# A minibinder against a Clostridium nucleotidyl transferase domain protein

The target is a polymerase nucleotidyl transferase domain-containing protein from Clostridium.

Target sequence: MVLRGFDFEDKDNIIALALFGSYNTKSWIENKSDIDILVLLNERRGVSFEFHVEDKLIPLLQEFYKYDNIQLTFLYINEFDSIFARCYIDSKDKVIFDIDKEIDFRLYVNKYLRNNEWLDTLLKEDTELIRRGY

Starting binder: PPKLTLAELIALYDRVREENTAEAYDALYRFFEEQEREHGGQYSPADPAYLTRLIRKAERYRDKLRRLEQ

The two are predicted to dock like this:
Amino acid sequence: MVLRGFDFEDKDNIIALALFGSYNTKSWIENKSDIDILVLLNERRGVSFEFHVEDKLIPLLQEFYKYDNIQLTFLYINEFDSIFARCYIDSKDKVIFDIDKEIDFRLYVNKYLRNNEWLDTLLKEDTELIRRGY
Amino acid sequence: PPKLTLAELIALYDRVREENTAEAYDALYRFFEEQEREHGGQYSPADPAYLTRLIRKAERYRDKLRRLEQ
Repeated sequence: MVLRGFDFEDKDNIIALALFGSYNTKSWIENKSDIDILVLLNERRGVSFEFHVEDKLIPLLQEFYKYDNIQLTFLYINEFDSIFARCYIDSKDKVIFDIDKEIDFRLYVNKYLRNNEWLDTLLKEDTELIRRGY
Repeated sequence: PPKLTLAELIALYDRVREENTAEAYDALYRFFEEQEREHGGQYSPADPAYLTRLIRKAERYRDKLRRLEQ
């Protein structure tokens, strides 16, 4: 099954879903591994909202994949510095419900990754130069 | 001592998500242990099922993050 074919009712605050982790790779072990889904959300509405999304989506995804061990990981549009944002960018199986916000997210994440690589290099050089003598 | 509020619990959960450190998880678990000790396990301002679900959610998040960092 490909996530792009998945659909459901009431997409309020949900920008996209993305498959990540080991599913569809050689590392995935049927009946032991989980199927990991990133849920990209627009606004923080508290943990109760995340529970509401879990209560709605997990049963639908279990039926969609014919698999019980579905795990949701929530990612917010302002968390472009999260390791899960990188997982989202690298995902090859997504379904997008709010195209404009998803594009904005990808642009922010890619900008962060470029700046972080540059900044990390600069900080390592500064640290080595400053800490040469304690 | 004041009863646990949902706002305080959400702040501890958000700290786990932001910091993702052993210290953040310990703060969350210690907070629950203190509520159980001080209030006999019946003085959570949040539904006990809600609190349990929140803890398991935090644990799953930590485990996923740990796997990605390996």

Every structure here is a prediction, and every binding outcome is inferred from those models rather than measured.

## Round 1

Glu36→Arg, in the binder's second helix, scores far above the starting design and becomes the running best. Neither side chain holds a steady contact with the target. Elsewhere, binder Tyr61 gains a hydrogen bond to the backbone of target Phe74, and binder Arg60 loses one to Gln71. The charge reversal may act indirectly, but the contacts do not explain so large a gain.

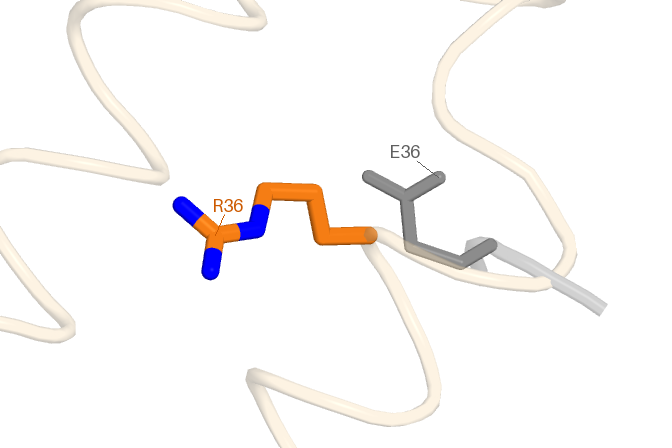
Glu36→Arg with the old binder laid onto the new pose, old side chain gray and new orange; target residues, blue in these close-ups, are too distant to appear. Only one of the repeated predictions is pictured each time, with dashes for its possible hydrogen bonds; the text follows the consensus of the predictions, so the two can differ.

## Round 2

Arg60→Tyr, in the third helix, is predicted to improve binding and is carried forward. The arginine only rested against target Gln71. Tyrosine keeps that contact, lies against Thr73, and hydrogen-bonds to Asp36 and Thr73. A rigid ring tipped with a hydroxyl seems well suited to these polar strand residues. Binder Lys57 also gains a hydrogen bond to the backbone of target Leu72, although binder Arg17 loses Tyr76 and Glu79, and binder Tyr50 loses its bond to Ser48.

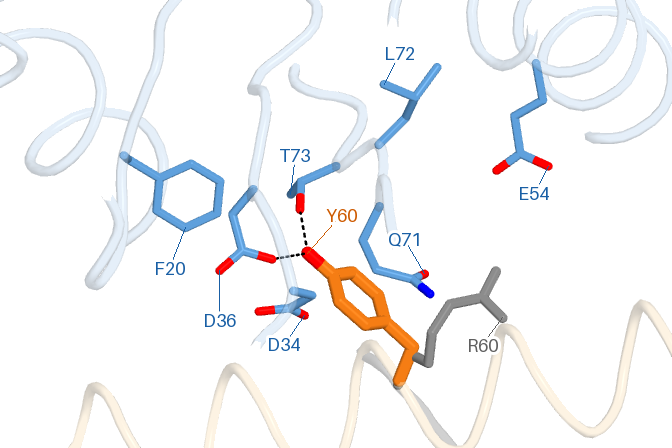
Arg60→Tyr with nearby target residues including Asp36, Gln71 and Thr73.

## Round 3

Thr52→Ile scores level with the running best and is not kept. Position 52 is on the third helix, but neither residue engages the target, so the added hydrophobic surface presumably has nothing to cover.

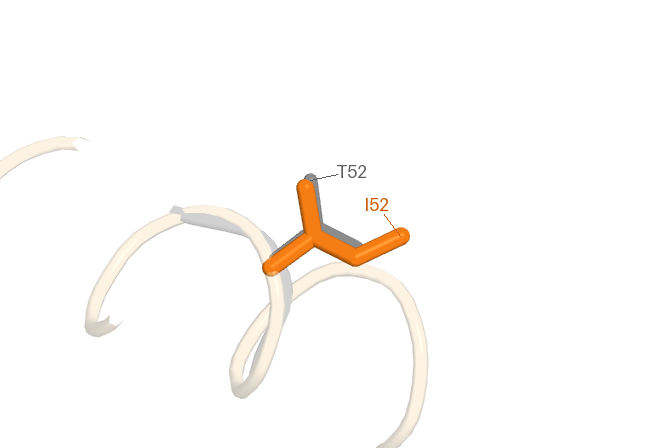
Thr52→Ile, with no target residue near enough to draw.

## Round 4

For Arg53→Gln the predicted effect is negative, and the arginine stays. From the third helix it lies against target Phe51, hydrogen-bonds to that residue's backbone, and forms salt bridges with Glu54 and Asp55. Glutamine keeps only the packing, and binder Tyr60 also loses its bond to target Asp36. This acidic patch appears to want a long, positively charged partner.

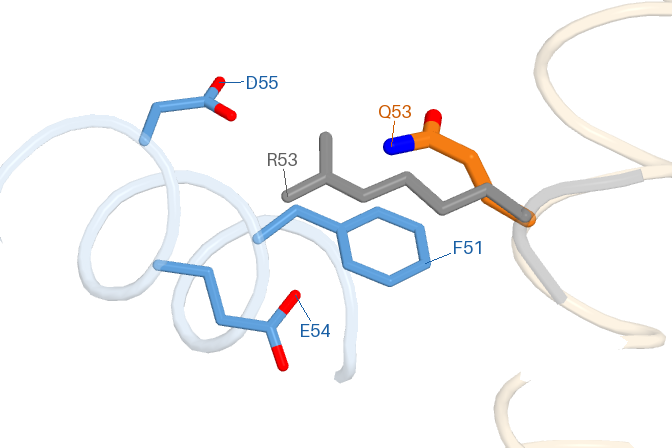
Arg53→Gln beside target Phe51, Glu54 and Asp55.

## Round 5

Arg53→Tyr + Tyr60→Lys + Leu65→Phe ranks far worse and is dropped. Tyr53 touches target Phe51 and hydrogen-bonds to Asp55, but cannot replace the salt bridges. Lys60 pairs with target Glu54, giving up the tyrosine's contacts with Asp36, Gln71 and Thr73. Phe65 sits on target Phe84, as the leucine did. Binder Ile10 and Leu54 also come off target Val47. The lost polar contacts are plausible causes, but no single mutation can be blamed.

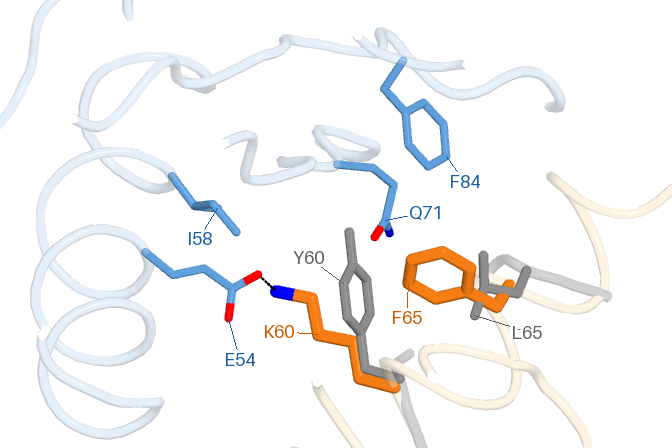
Tyr60→Lys and Leu65→Phe, with the old binder laid onto the new pose, near target Glu54, Ile58, Gln71 and Phe84.

## Round 6

Lys3→Pro + Ala49→Glu + Arg56→Lys leaves predicted binding essentially unchanged, and the running best stands. Position 3 is in a loop and the other two are on the third helix, all without steady target contacts before or after. Binder Tyr60 loses its packing against target Thr73, at no evident cost.

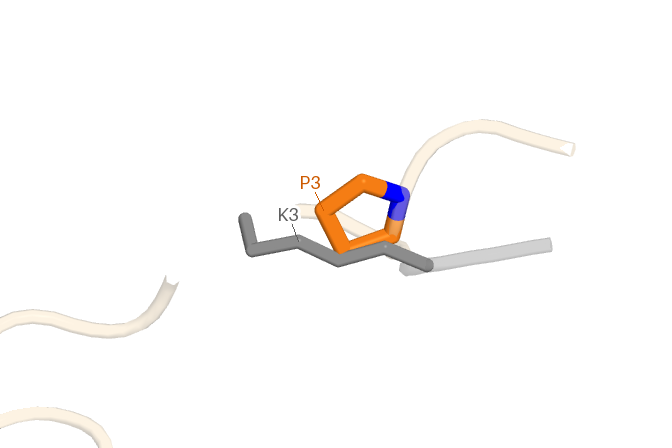
Lys3→Pro, with no target residue in range.

## Round 7

With Glu59→Arg the predicted effect is neutral, so it is not adopted. Although next to Tyr60 in the third helix, this position makes no lasting contact with the target with either charge.

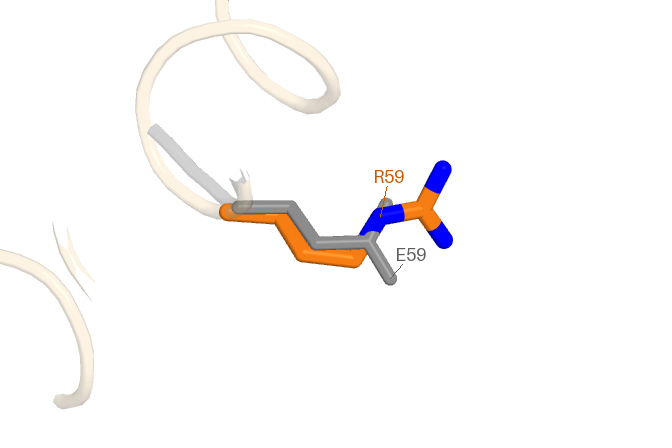
Glu59→Arg, with no target residue close enough to show.

## Round 8

Asp63→Asn ranks about the same as the running best and is set aside. It removes a negative charge one turn further along that helix, where neither side chain engages the target.

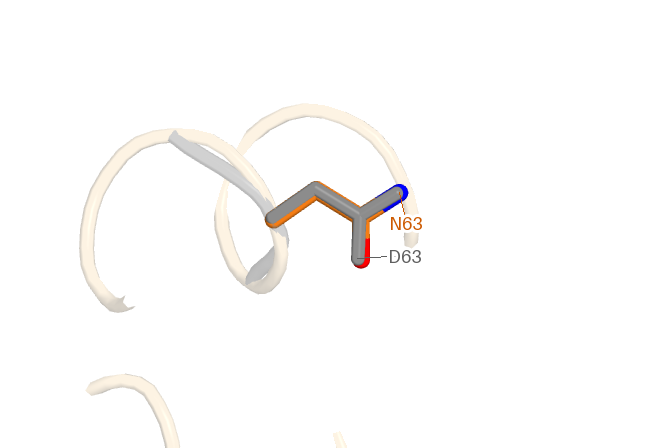
Asp63→Asn, too far from the target for any of its residues to appear.

## Round 9

Tyr13→Leu is predicted to impair binding severely, and the tyrosine is retained. Its ring extends from the first helix onto target Val47, a contact leucine does not maintain. Binder Asp14 also loses its packing on Gly46 and its hydrogen bond to the Val47 backbone. New contacts from binder Asn20 to Ser82 and Phe84, and from binder Tyr50 to Ser48, do not compensate. Hydrophobicity alone seems insufficient here; the ring's reach probably helps seat the helix.

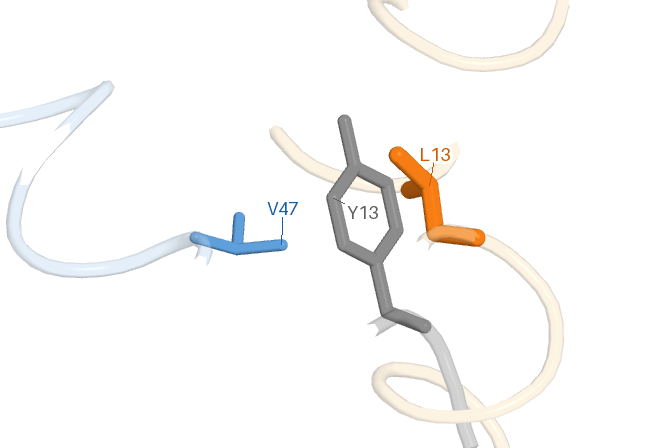
Tyr13→Leu next to target Val47.

## Round 10

Ile10→Ala + Glu18→Gln + Glu69→Arg scores far below the running best and is discarded. In the first helix, Ala10 no longer reaches target Val47, and Gln18 loses the glutamate's contact with Arg44. Position 69, on the third helix, only grazes target Ile83 either way. The binder shifts: Tyr13 and Asp14 leave the target's Gly46–Val47 segment, while Lys3 and Leu4 contact Arg44, Arg45 and Val47. A weakened first-helix anchor is a reasonable reading, though the mutations' shares cannot be separated.

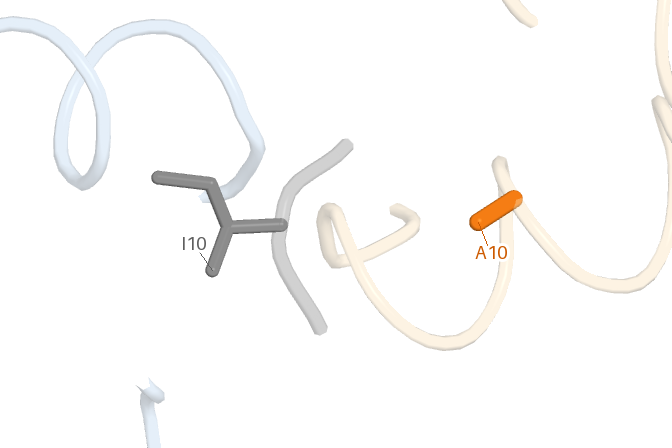
Ile10→Ala, with the old binder laid onto the new pose and no target residue near enough to draw.

## Round 11

Arg17→Asn + Glu18→Asp + Glu69→Val ranks much worse and is not kept. The model cannot place this binder with confidence, so its contacts cannot be read. In the running best, Arg17 forms a salt bridge with target Glu50 and hydrogen-bonds to the Phe74 backbone, despite the like charge of Arg44 nearby. Glu18 rests on Arg44, and Glu69 hardly meets Ile83. Shortening both first-helix side chains may put their partners out of reach, but this remains a guess.

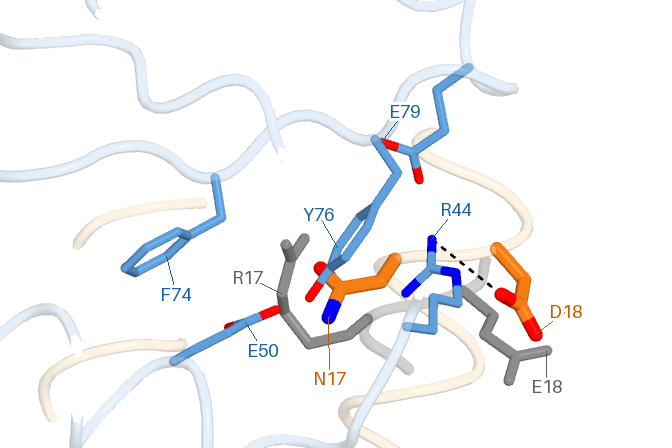
Arg17→Asn and Glu18→Asp with target Arg44, Glu50, Phe74, Tyr76 and Glu79.

## Round 12

The predicted effect of Glu18→His is strongly negative, so the glutamate stays. Histidine loses the contact with target Arg44, which binder Arg17 now lies against. Binder Ile10 and Asp14 also lose their hold on the target's Gly46–Val47 segment. Glutamate may offer the length and negative charge needed beside the two arginines. That would fit the glutamine and aspartate variants too, although both carried other mutations.

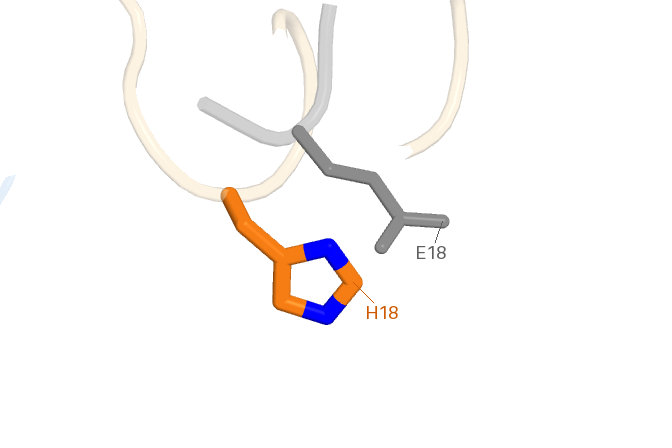
Glu18→His, with the old binder laid onto the new pose and no target residue in range.

## Round 13

Leu65→Val scores far below the running best and is dropped. Leucine packs from the third helix against target Phe84, whereas the valine variant has no reliable predicted placement. Valine is shorter, and its β-branching is less favorable in a helix, so poorer reach or a less stable helix could be responsible.

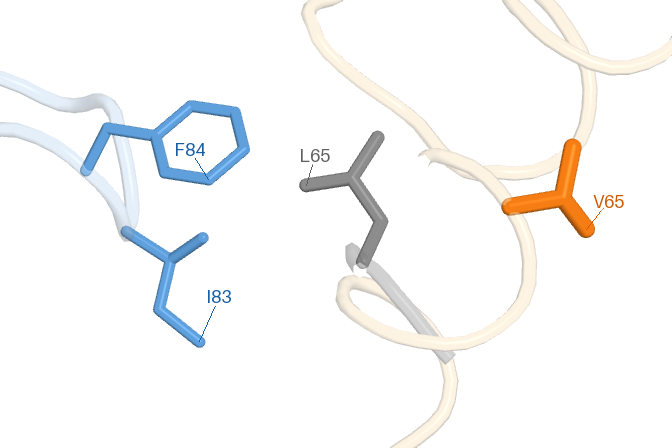
Leu65→Val, with the variant laid onto the earlier design's pose, beside target Ile83 and Phe84.

## Round 14

Leu68→His is predicted to impair binding, and the leucine is retained. Near the end of the third helix, it covers target Ile83, Phe84 and Cys87. Histidine keeps Ile83 and Cys87 but loses Phe84, and binder Lys64 comes away from target Phe20. A polar ring is probably a poorer match for this hydrophobic patch.

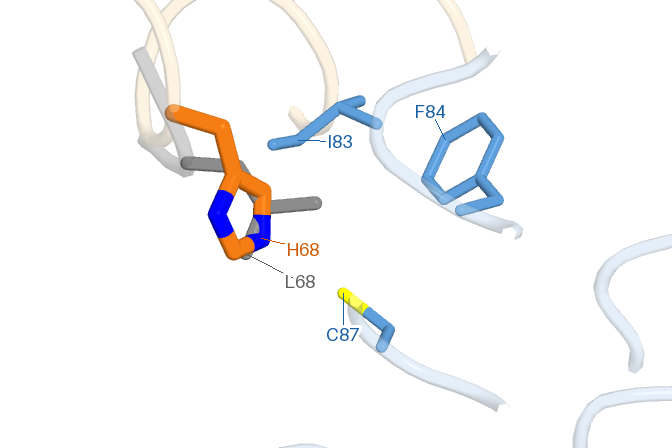
Leu68→His against target Ile83, Phe84 and Cys87.

## Round 15

Arg53→Tyr + Lys57→Thr + Tyr60→Glu ranks far worse and is discarded. Tyr53 lies against target Phe51 and Glu54 without salt bridges. Thr57 loses both the lysine's salt bridge to Glu54 and its bond to the Leu72 backbone. Glu60 still touches Gln71, but gives up the tyrosine's hydrogen bonds and brings negative charge close to Glu54. Binder Lys64 also loses target Phe20 and Asp36. Together the mutations remove two positive charges and add a negative one opposite an acidic surface, which likely explains much of the decline.

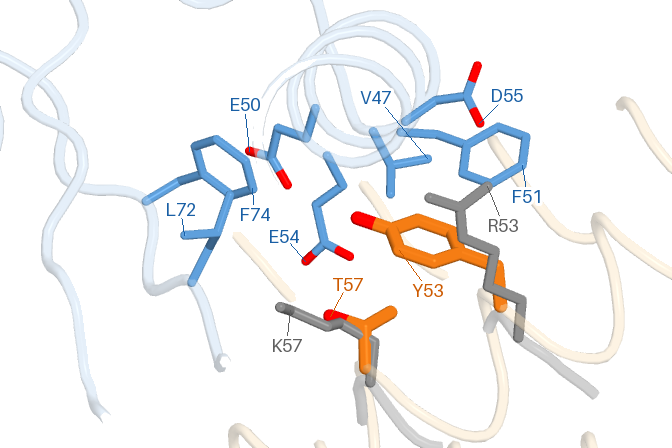
Arg53→Tyr and Lys57→Thr among target residues including Phe51, Glu54, Asp55 and Leu72.

## Round 16

Pro48→Leu + Glu59→Arg + Asp63→Asn scores above the running best and is adopted. None of these third-helix positions has a steady target contact before or after, and binder Tyr60 merely loses its packing on target Thr73, so the contacts do not account for the gain. The mutations at 59 and 63 were each neutral alone. Replacing the proline might help the helix, but it was never tested separately, so the credit belongs to the combination.

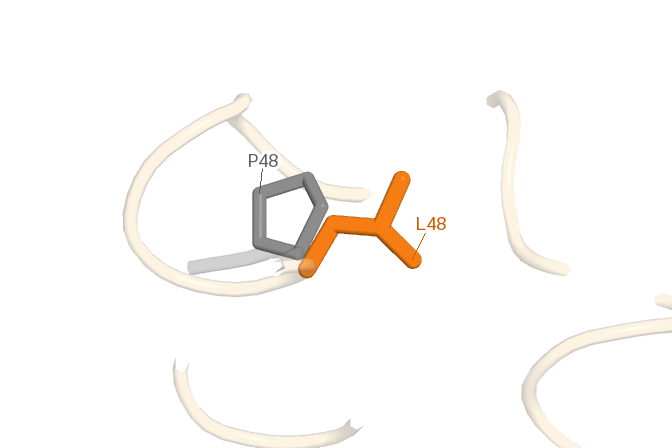
Pro48→Leu, with no target residue close enough to draw.

## The best design and what the target wants

The best design is that of round 16, carrying Glu36→Arg + Pro48→Leu + Glu59→Arg + Arg60→Tyr + Asp63→Asn. It scores far above the start, and its interface is predicted with confidence.

Final binder: PPKLTLAELIALYDRVREENTAEAYDALYRFFEEQRREHGGQYSPADLAYLTRLIRKARYYRNKLRRLEQ

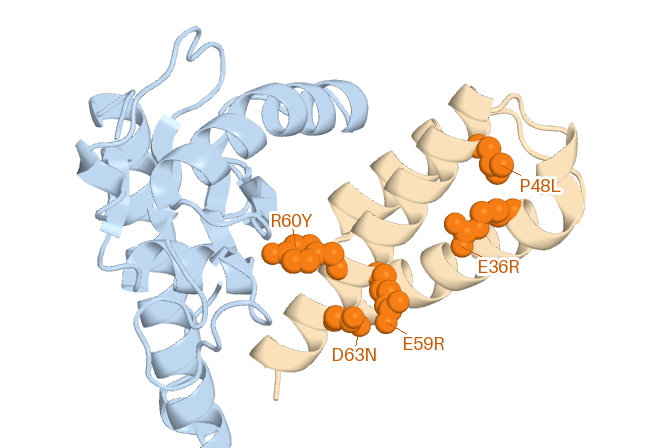
The final complex, with the target pale blue, the binder pale orange and the side chains that differ from the start as orange spheres.

The predictions favor an interface carried by the binder's first and third helices. On the first, they favor a large aromatic at 13 against target Val47 and glutamate at 18 beside Arg44; replacing either alone is very costly. Ile10 and Asp14 add to the hold on Val47, and Arg17 reaches Glu50 and Phe74, though none of these three was tested alone.

On the third helix, the models prefer long cations facing target Glu54 and Asp55, most clearly Arg53 and probably Lys57. Tyrosine at 60 is favored for its hydrogen bonds to Asp36 and Thr73, and leucines at 65 and 68 for the hydrophobic patch around Phe84. Binder Tyr50, Leu54, Tyr61 and Lys64 complete this face but were never varied.

The changes to avoid, by these predictions, are shortening the side chains that meet Val47 and Phe84, putting a polar residue at 68, and stripping positive charge from opposite the acidic patch. Positions away from the interface mostly tolerate substitution, and Arg36 and the combination of Leu48, Arg59 and Asn63 are favored for reasons the contacts do not reveal.